The site addressed here on low molecular weight phosphotyrosine protein phosphatase posed a mixed chemical problem. Its loops presented tyrosine rings and a leucine close to acidic side chains, while the neighboring helices carried both arginines and an aspartate. A 65-residue helical minibinder therefore faced nonpolar surface interspersed with charges of both signs. All structures and binding outcomes described here were computed, not measured.

Target sequence: MAEQATKSVLFVCLGNICRSPIAEAVFRKLVTDQNISENWRVDSAATSGYEIGNPPDYRGQSCMKRHGIPMSHVARQITKEDFATFDYILCMDESNLRDLNRKSNQVKTCKAKIELLGSYDPQKQLIIEDPYYGNDSDFETVYQQCVRCCRAFLEKAH

Starting binder sequence: QTEEEKKQDIEDLIEKIREAIERLIDFIKENYGSKENPEEKKKIIKHIIKEIIWLIIELIEVINQ

Co-folded model of the target and the binder:
């Protein structure tokens, strides 16, 4: 825990290889570009365990490279400690939200506000769909949604 | 955790398993006979199967809690 003023956000999706690493990287770039990265703890995680240890999906890596945003992550599953230590847990779809609410009810301490990242979208695209079964344009859509949502979230979380 | 909450969790997981199985079936039907992208098709099938297995493991854990 940083002494003061440090805020924390955990981006969550099903597998932590397609959506949440993109959101993490976008948000980290935003706070870095504004010279406030030392005020933020930023990470991502999965609700499930079957991708643990894997890097982000290659298609997402290609998307982020096109946009000049560094992305480096190793998939991990959300822990009980995450609920106790993060200020915000922001997820991608209704299935993620149901899983997180179930898991949070099983922990002694839940400090985090659990919300859909898409609830911050000024364009009202509430759901950030899993692009795993899609193509490169689906990853671009996720990226654009994450940019809009992370900007809006950062403005409100100040 | 109440018995009602546990029952709802079990039902949600069963529905997720059903949906994943349907996705697997639909993918096979849509790609039956096609020779396009055989390695990519195998990757997608393996991914859906991993998801199903993981959901079943989670279901077993919820039942036993």
């Amino acid at each position: 825990m940083a002494e003061q003023a440090t805020k924390s956000v955990l981006f969550v999706c099903l597998g932590n290889i397609c959506r949440s690493p993109i959101a993490e990287a976008v948000f980290r770039k935003l706070v870095t570009d504004q010279n406030i990265s030392e005020n933020w703890r930023v990470d991502s995680a999965a609700t499930s365990g079957y991708e643990i240890g894997n890097p982000p999906d290659y298609r997402g890596q290609s998307c982020m490279k096109r946009h000049g945003i560094p992305m480096s992550h190793v998939a991990r599953q959300i822990t009980k400690e995450d609920f106790a230590t993060f200020d915000y847990i922001l997820c991608m779809d209704e299935s993620n939200l149901r899983d997180l609410n179930r898991k949070s009810n099983q922990v002694k301490t839940c400090k985090a506000k659990i919300e859909l990242l898409g609830s911050y979208d000024p364009q009202k695209q509430l759901i950030i769909e899993d692009p795993y079964y899609g193509n490169d344009s689906d990853f671009e859509t996720v990226y654009q949604q994450c940019v809009r949502c992370c900007r809006a979230f950062l403005e409100k979380a100040h | 955790q109440t018995e009602e909450e546990k029952k709802q969790d079990i039902e949600d997981l069963i529905e997720k398993i059903r949906e994943a199985i349907e996705r697997l079936i639909d993918f096979i039907k849509e790609n039956y006979g096609s020779k396009e992208n055989p390695e990519e098709k195998k990757k997608i099938i393996k991914h859906i199967i991993k998801e199903i297995i993981w959901l079943i493991i989670e279901l077993i854990e919820v039942i036993n809690q």

Each candidate was made from the parent, meaning the best design up to that point, and was compared with it.

The first candidate carried E51Y in binder helix 2. The original glutamate had no assignable contacts, because the starting design could not be placed reliably on the target. The swap was computed to be strongly favorable and was carried forward. The new Y51 rested against target L14 and Y50, suggesting that an aromatic ring suited this largely nonpolar patch better than a carboxylate, which is costly to remove from water.

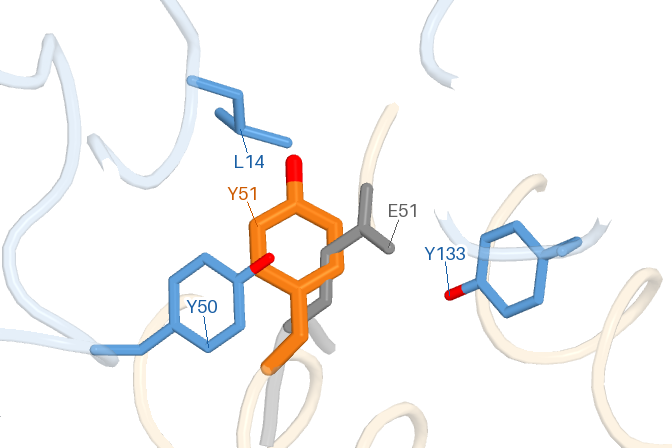
E51Y is shown with target L14, Y50 and Y133, with the old side chain in gray, the new one in orange and target residues in blue. These views use one predicted model apiece and draw its polar contacts as dashes; the text counts only contacts that most of the models share.

H47R replaced a helix 2 histidine that hydrogen-bonded to target Y50 and E51 and lay against target Y50, Y132 and Y133. This candidate came out far behind in the prediction. The arginine formed a salt bridge with target D57 and still touched Y132, but it lacked the histidine's hydrogen bonds and approached the positive charge of target R59. The new ion pair probably could not compensate for losing a compact ring fitted among the tyrosines.

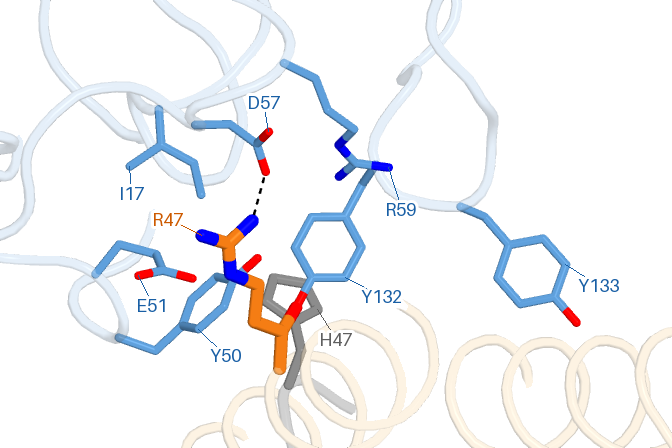
H47R is shown with target Y50, E51, D57, R59, Y132 and Y133.

I48F+W54T altered helix 2 where binder I48 contacted target Y133 and binder W54 covered target S48, G49 and Y50. The pair was predicted to be severely damaging, and no dependable binding geometry emerged. Threonine may have been too small to replace the broad indole, or phenylalanine may have crowded Y133, but the effects could not be separated.

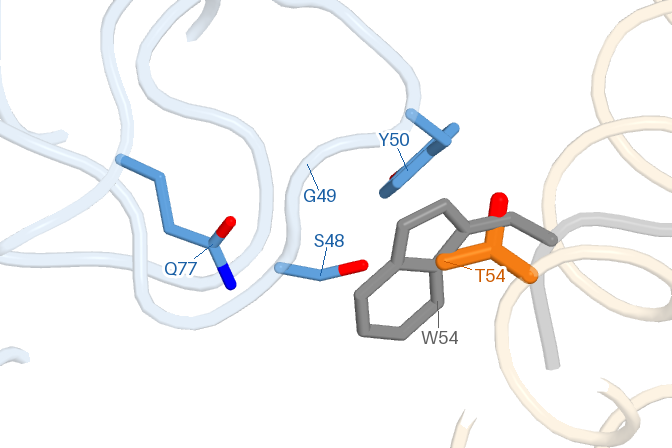
W54T is shown with target S48, G49, Y50 and Q77.

Y51D+W54R exchanged the binder tyrosine lying on target L14 and Y50 together with the tryptophan lying along target S48, G49 and Y50. The result was computed to be highly unfavorable, with no reliable placement of the binder. Putting charges where rings had covered the target plausibly undermined the packing, although neither swap was tested alone.

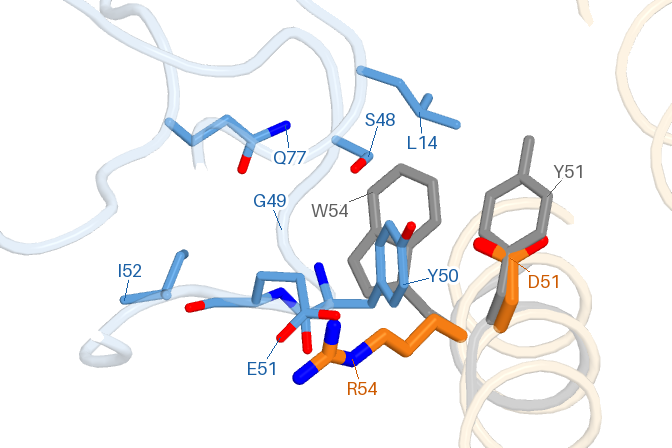
Y51D+W54R is overlaid on the parent's pose, near target L14, S48, G49, Y50 and E51.

R23A shortened a helix 1 arginine that leaned on target Y133. The candidate came out behind in the prediction. Alanine made no persistent contact with the target, which suggested that the long arginine side chain had supplied useful packing against the tyrosine ring.

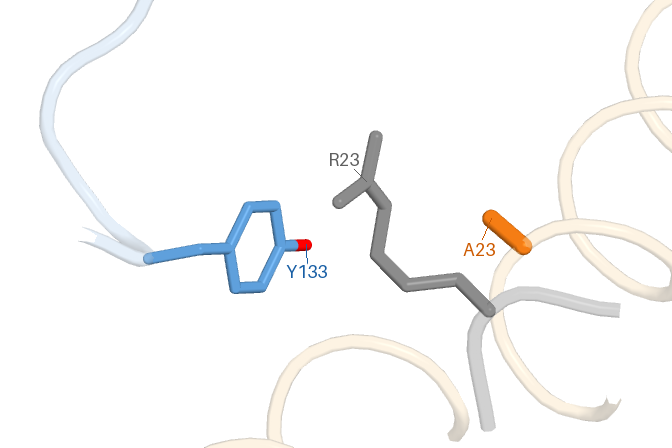
R23A is shown with target Y133.

H47R+W54K changed both the binder histidine that bonded to target Y50 and E51 and the tryptophan over target S48, G49 and Y50. This combination was predicted to be very damaging, and the complex could not be modelled with confidence. Since H47R had already been strongly unfavorable alone, the lysine's share remained unknown.

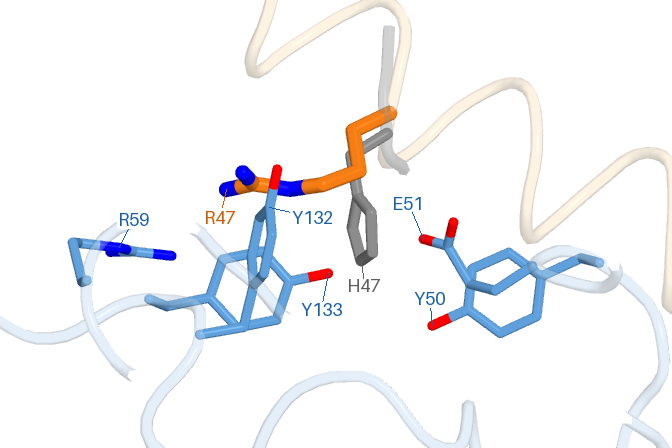
H47R is overlaid on the parent's pose, near target Y50, E51, R59, Y132 and Y133.

K50H replaced a helix 2 lysine that ran alongside target Y50 and formed a salt bridge with target E51. It fell far behind the parent in the prediction. The histidine only grazed Y50, and the salt bridge disappeared. Binder H47 also lost its hydrogen bond to target Y50, and binder W54 its contact with target S48. The reach and charge of lysine thus appeared to help seat its neighbors as well.

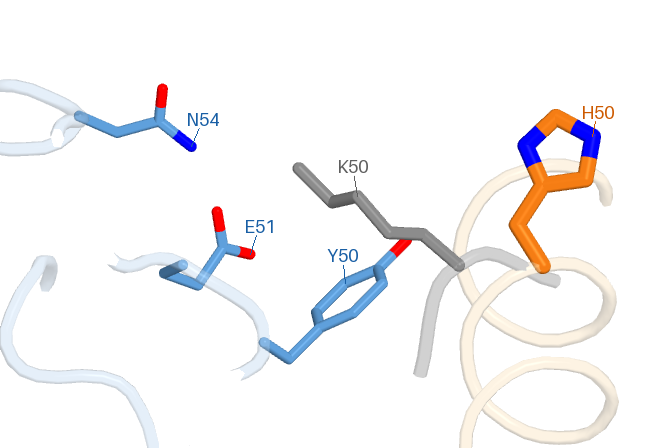
K50H is shown with target Y50, E51 and N54.

D12R+E40D involved both helices. Binder D12, in helix 1, formed a salt bridge with target R102 but sat near the like-charged target D99, whereas binder E40, in helix 2, had no lasting contact. The swaps were predicted to be tolerated, with essentially no change, and the parent was retained. The new R12 still touched target R102, now as a like charge, and D40 remained unengaged. Relief of the repulsion from D99 may have offset the poorer pairing with R102.

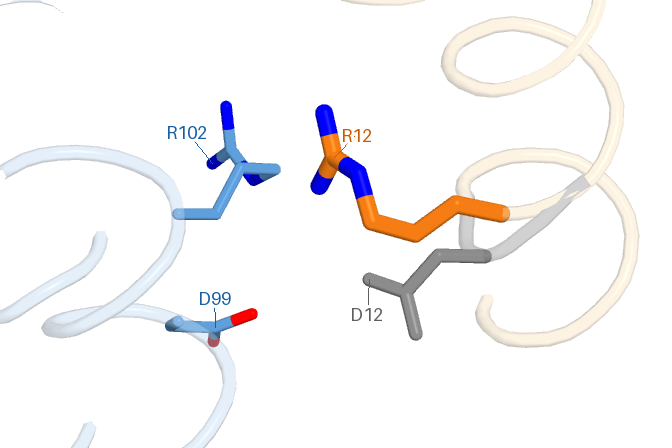
D12R is shown with target D99 and R102.

D9E+K43R conserved the charge at both positions. In helix 1, D9 had paired with target R102 and hydrogen-bonded to target Q106, while K43 in helix 2 had only brushed target Y132. The candidate came out ahead in the prediction and became the parent. E9 kept the salt bridge and packed against R102, although the Q106 bond and the contacts of binder D12 with R102 were lost. R43 lay against target Y132 and hydrogen-bonded to it, despite the nearby target R59. Either longer side chain could have accounted for the gain.

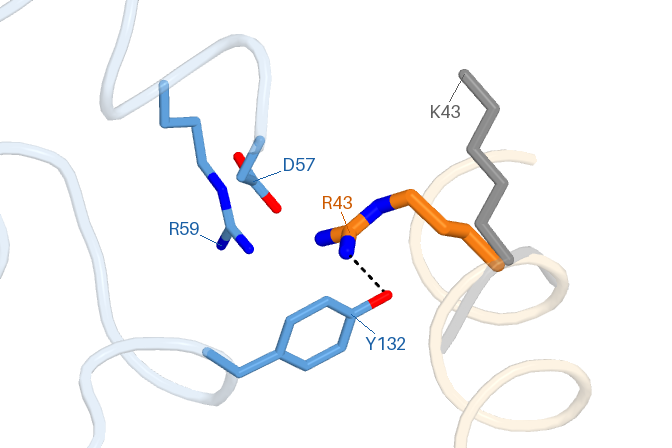
K43R is shown with target D57, R59 and Y132.

K16R+H47N replaced a helix 1 lysine paired with target D99 and the histidine that engaged target Y50, E51 and Y132. The combination was computed to be unfavorable. R16 preserved the salt bridge but lay near target R98 and R102, while N47 touched target Y132 and hydrogen-bonded to Y133 instead of Y50 and E51. Binder W54 gained contacts with target L14, T47 and D99, but binder E9 lost its salt bridge, and binder R23 and Y51 lost their packing on target tyrosines. These scattered changes suggested a shifted binder, which could not be attributed to either swap alone.

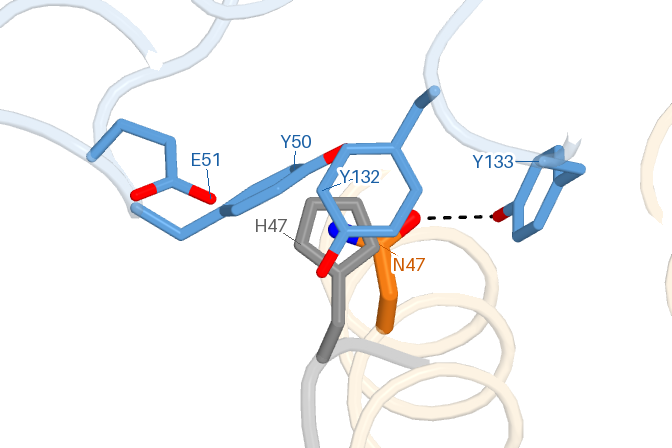
H47N is shown with target Y50, E51, Y132 and Y133.

H47R was then made in the current parent, where the histidine still bonded to target Y50 and E51 and contacted Y132. It was predicted to be severely damaging. Arginine reached target I17 and Y132 and formed salt bridges with target E51 and D57, yet no longer engaged Y50. Shape and hydrogen-bond geometry seemed to matter more here than charge pairing.

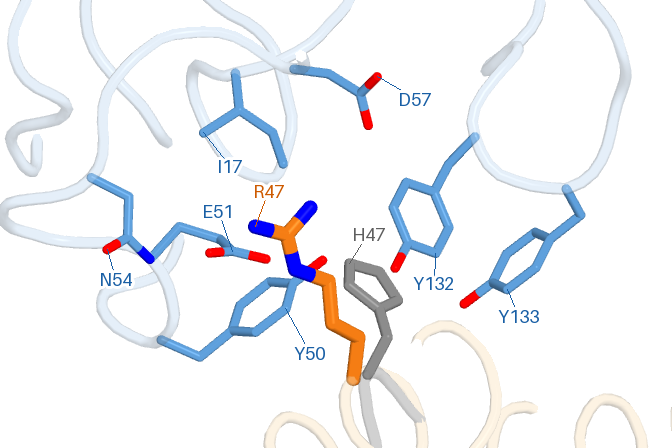
H47R is shown with target I17, Y50, E51, D57, Y132 and Y133.

I48P put proline in place of the helix 2 isoleucine that touched target Y133. This candidate came out behind in the prediction. Proline contacted target Y132 and Y133, binder F27 reached Y133, and the backbone of binder I44 bonded to Y132. However, binder R43 lost its hydrogen bond to Y132, and binder H47 lost its hold on target Y50. Proline lacks a backbone amide hydrogen and may have distorted the helix enough to displace these side chains.

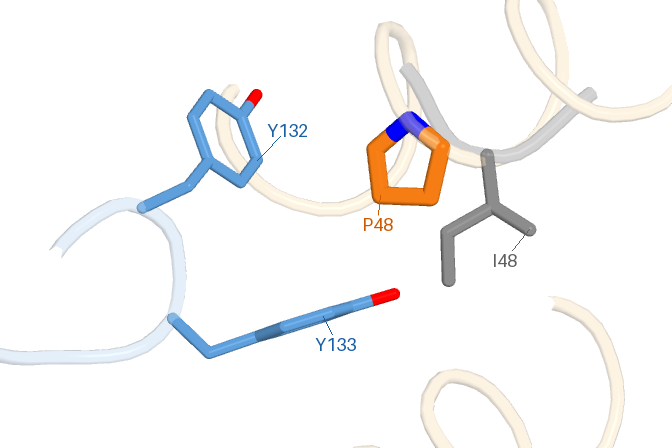
I48P is shown with target Y132 and Y133.

E40F+Y51Q changed a binder glutamate at the fringe of target R59 and the tyrosine resting on target L14 and Y50. The pair was computed to be strongly unfavorable. F40 found no stable partner, and Q51 touched and hydrogen-bonded to Y50 but no longer met L14. Binder I44 gained contact with target Y132, while R23 lost its packing and R43 and H47 lost hydrogen bonds to target tyrosines. Removal of the ring at position 51 was a plausible cause, though it was not isolated.

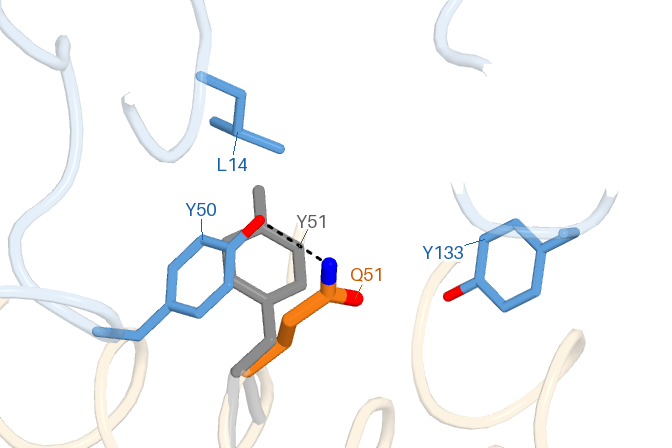
Y51Q is shown with target L14, Y50 and Y133.

E9H replaced the helix 1 glutamate that lay against target R102 in a salt bridge. The swap was predicted to be advantageous and was kept in the new parent. Histidine both packed against R102 and hydrogen-bonded to it, while binder D12 came near the like-charged target D99. An imidazole may have fitted the arginine better than a flexible carboxylate, since exposed salt bridges often contribute little.

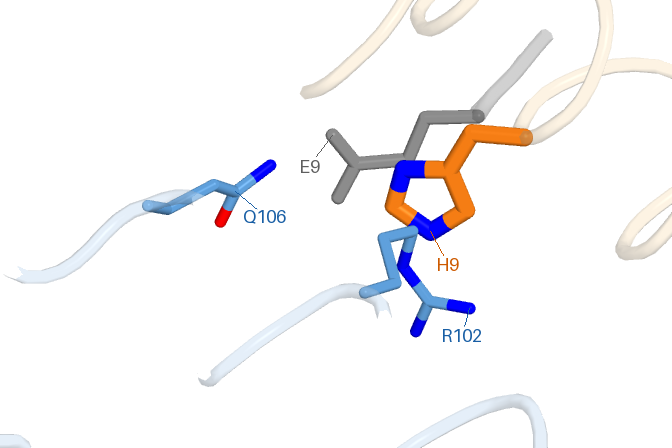
E9H is shown with target R102 and Q106.

Y51W enlarged the binder ring that contacted target L14 and Y50. It came out far behind in the prediction. Tryptophan retained those contacts and added target S48, but binder H47 lost its hydrogen bonds to target Y50 and Y132 and traded packing on Y133 for a hydrogen bond. The bulkier ring probably disturbed the histidine one helical turn away.

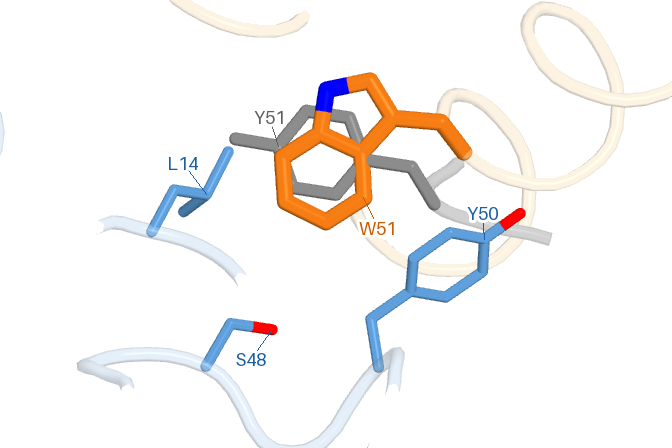
Y51W is shown with target L14, S48 and Y50.

E40G removed a helix 2 side chain that made only glancing contact with target Y58 and R59. It was predicted to be tolerated, without appreciable gain or loss, and the parent was retained. Glycine made no sustained contact, consistent with a peripheral position.

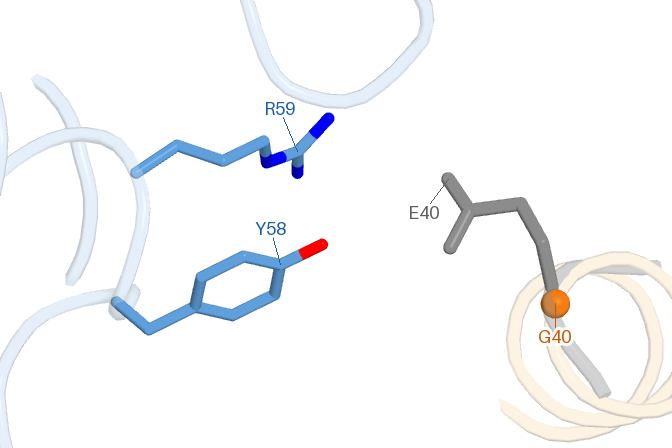
E40G is shown with target Y58 and R59.

The best design overall was the candidate produced by E9H, which differed from the start by D9H+K43R+E51Y. It came out far ahead of the starting design in the prediction, and its interface was modelled with confidence.

Final binder sequence: QTEEEKKQHIEDLIEKIREAIERLIDFIKENYGSKENPEEKKRIIKHIIKYIIWLIIELIEVINQ

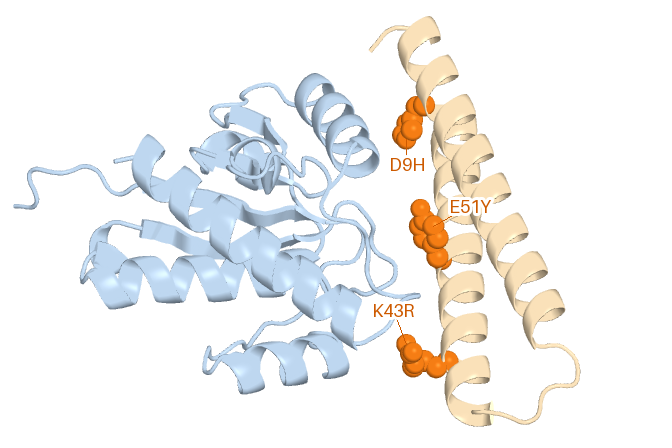
The final complex is shown with the target in pale blue, the binder in pale orange and the side chains from D9H+K43R+E51Y as orange spheres.

Taken together, the predictions favored a binder whose helix 2 fitted closely against the target's tyrosine-bearing loops. Position 51 called for tyrosine over target L14 and Y50, and position 47 for histidine bonding to target Y50, E51 and Y132. Lysine at 50 reached target E51, while tryptophan at 54 covered target S48, G49 and Y50, although it was never replaced alone. Binder R23, I44 and I48 provided packing on target Y133, and binder R43 a hydrogen bond to Y132. Along helix 1, the preferred design set histidine at 9 against target R102, with binder D12 and K16 paired to target R98 and D99, respectively. Position 40 tolerated glycine, and a charge reversal at 12 was tolerated alongside E40D. The predictions disfavored arginine at 47, proline at 48, histidine at 50, alanine at 23, and glutamate or tryptophan at 51, and added contacts did not rescue candidates in which position 47 lost its hydrogen bond to target Y50.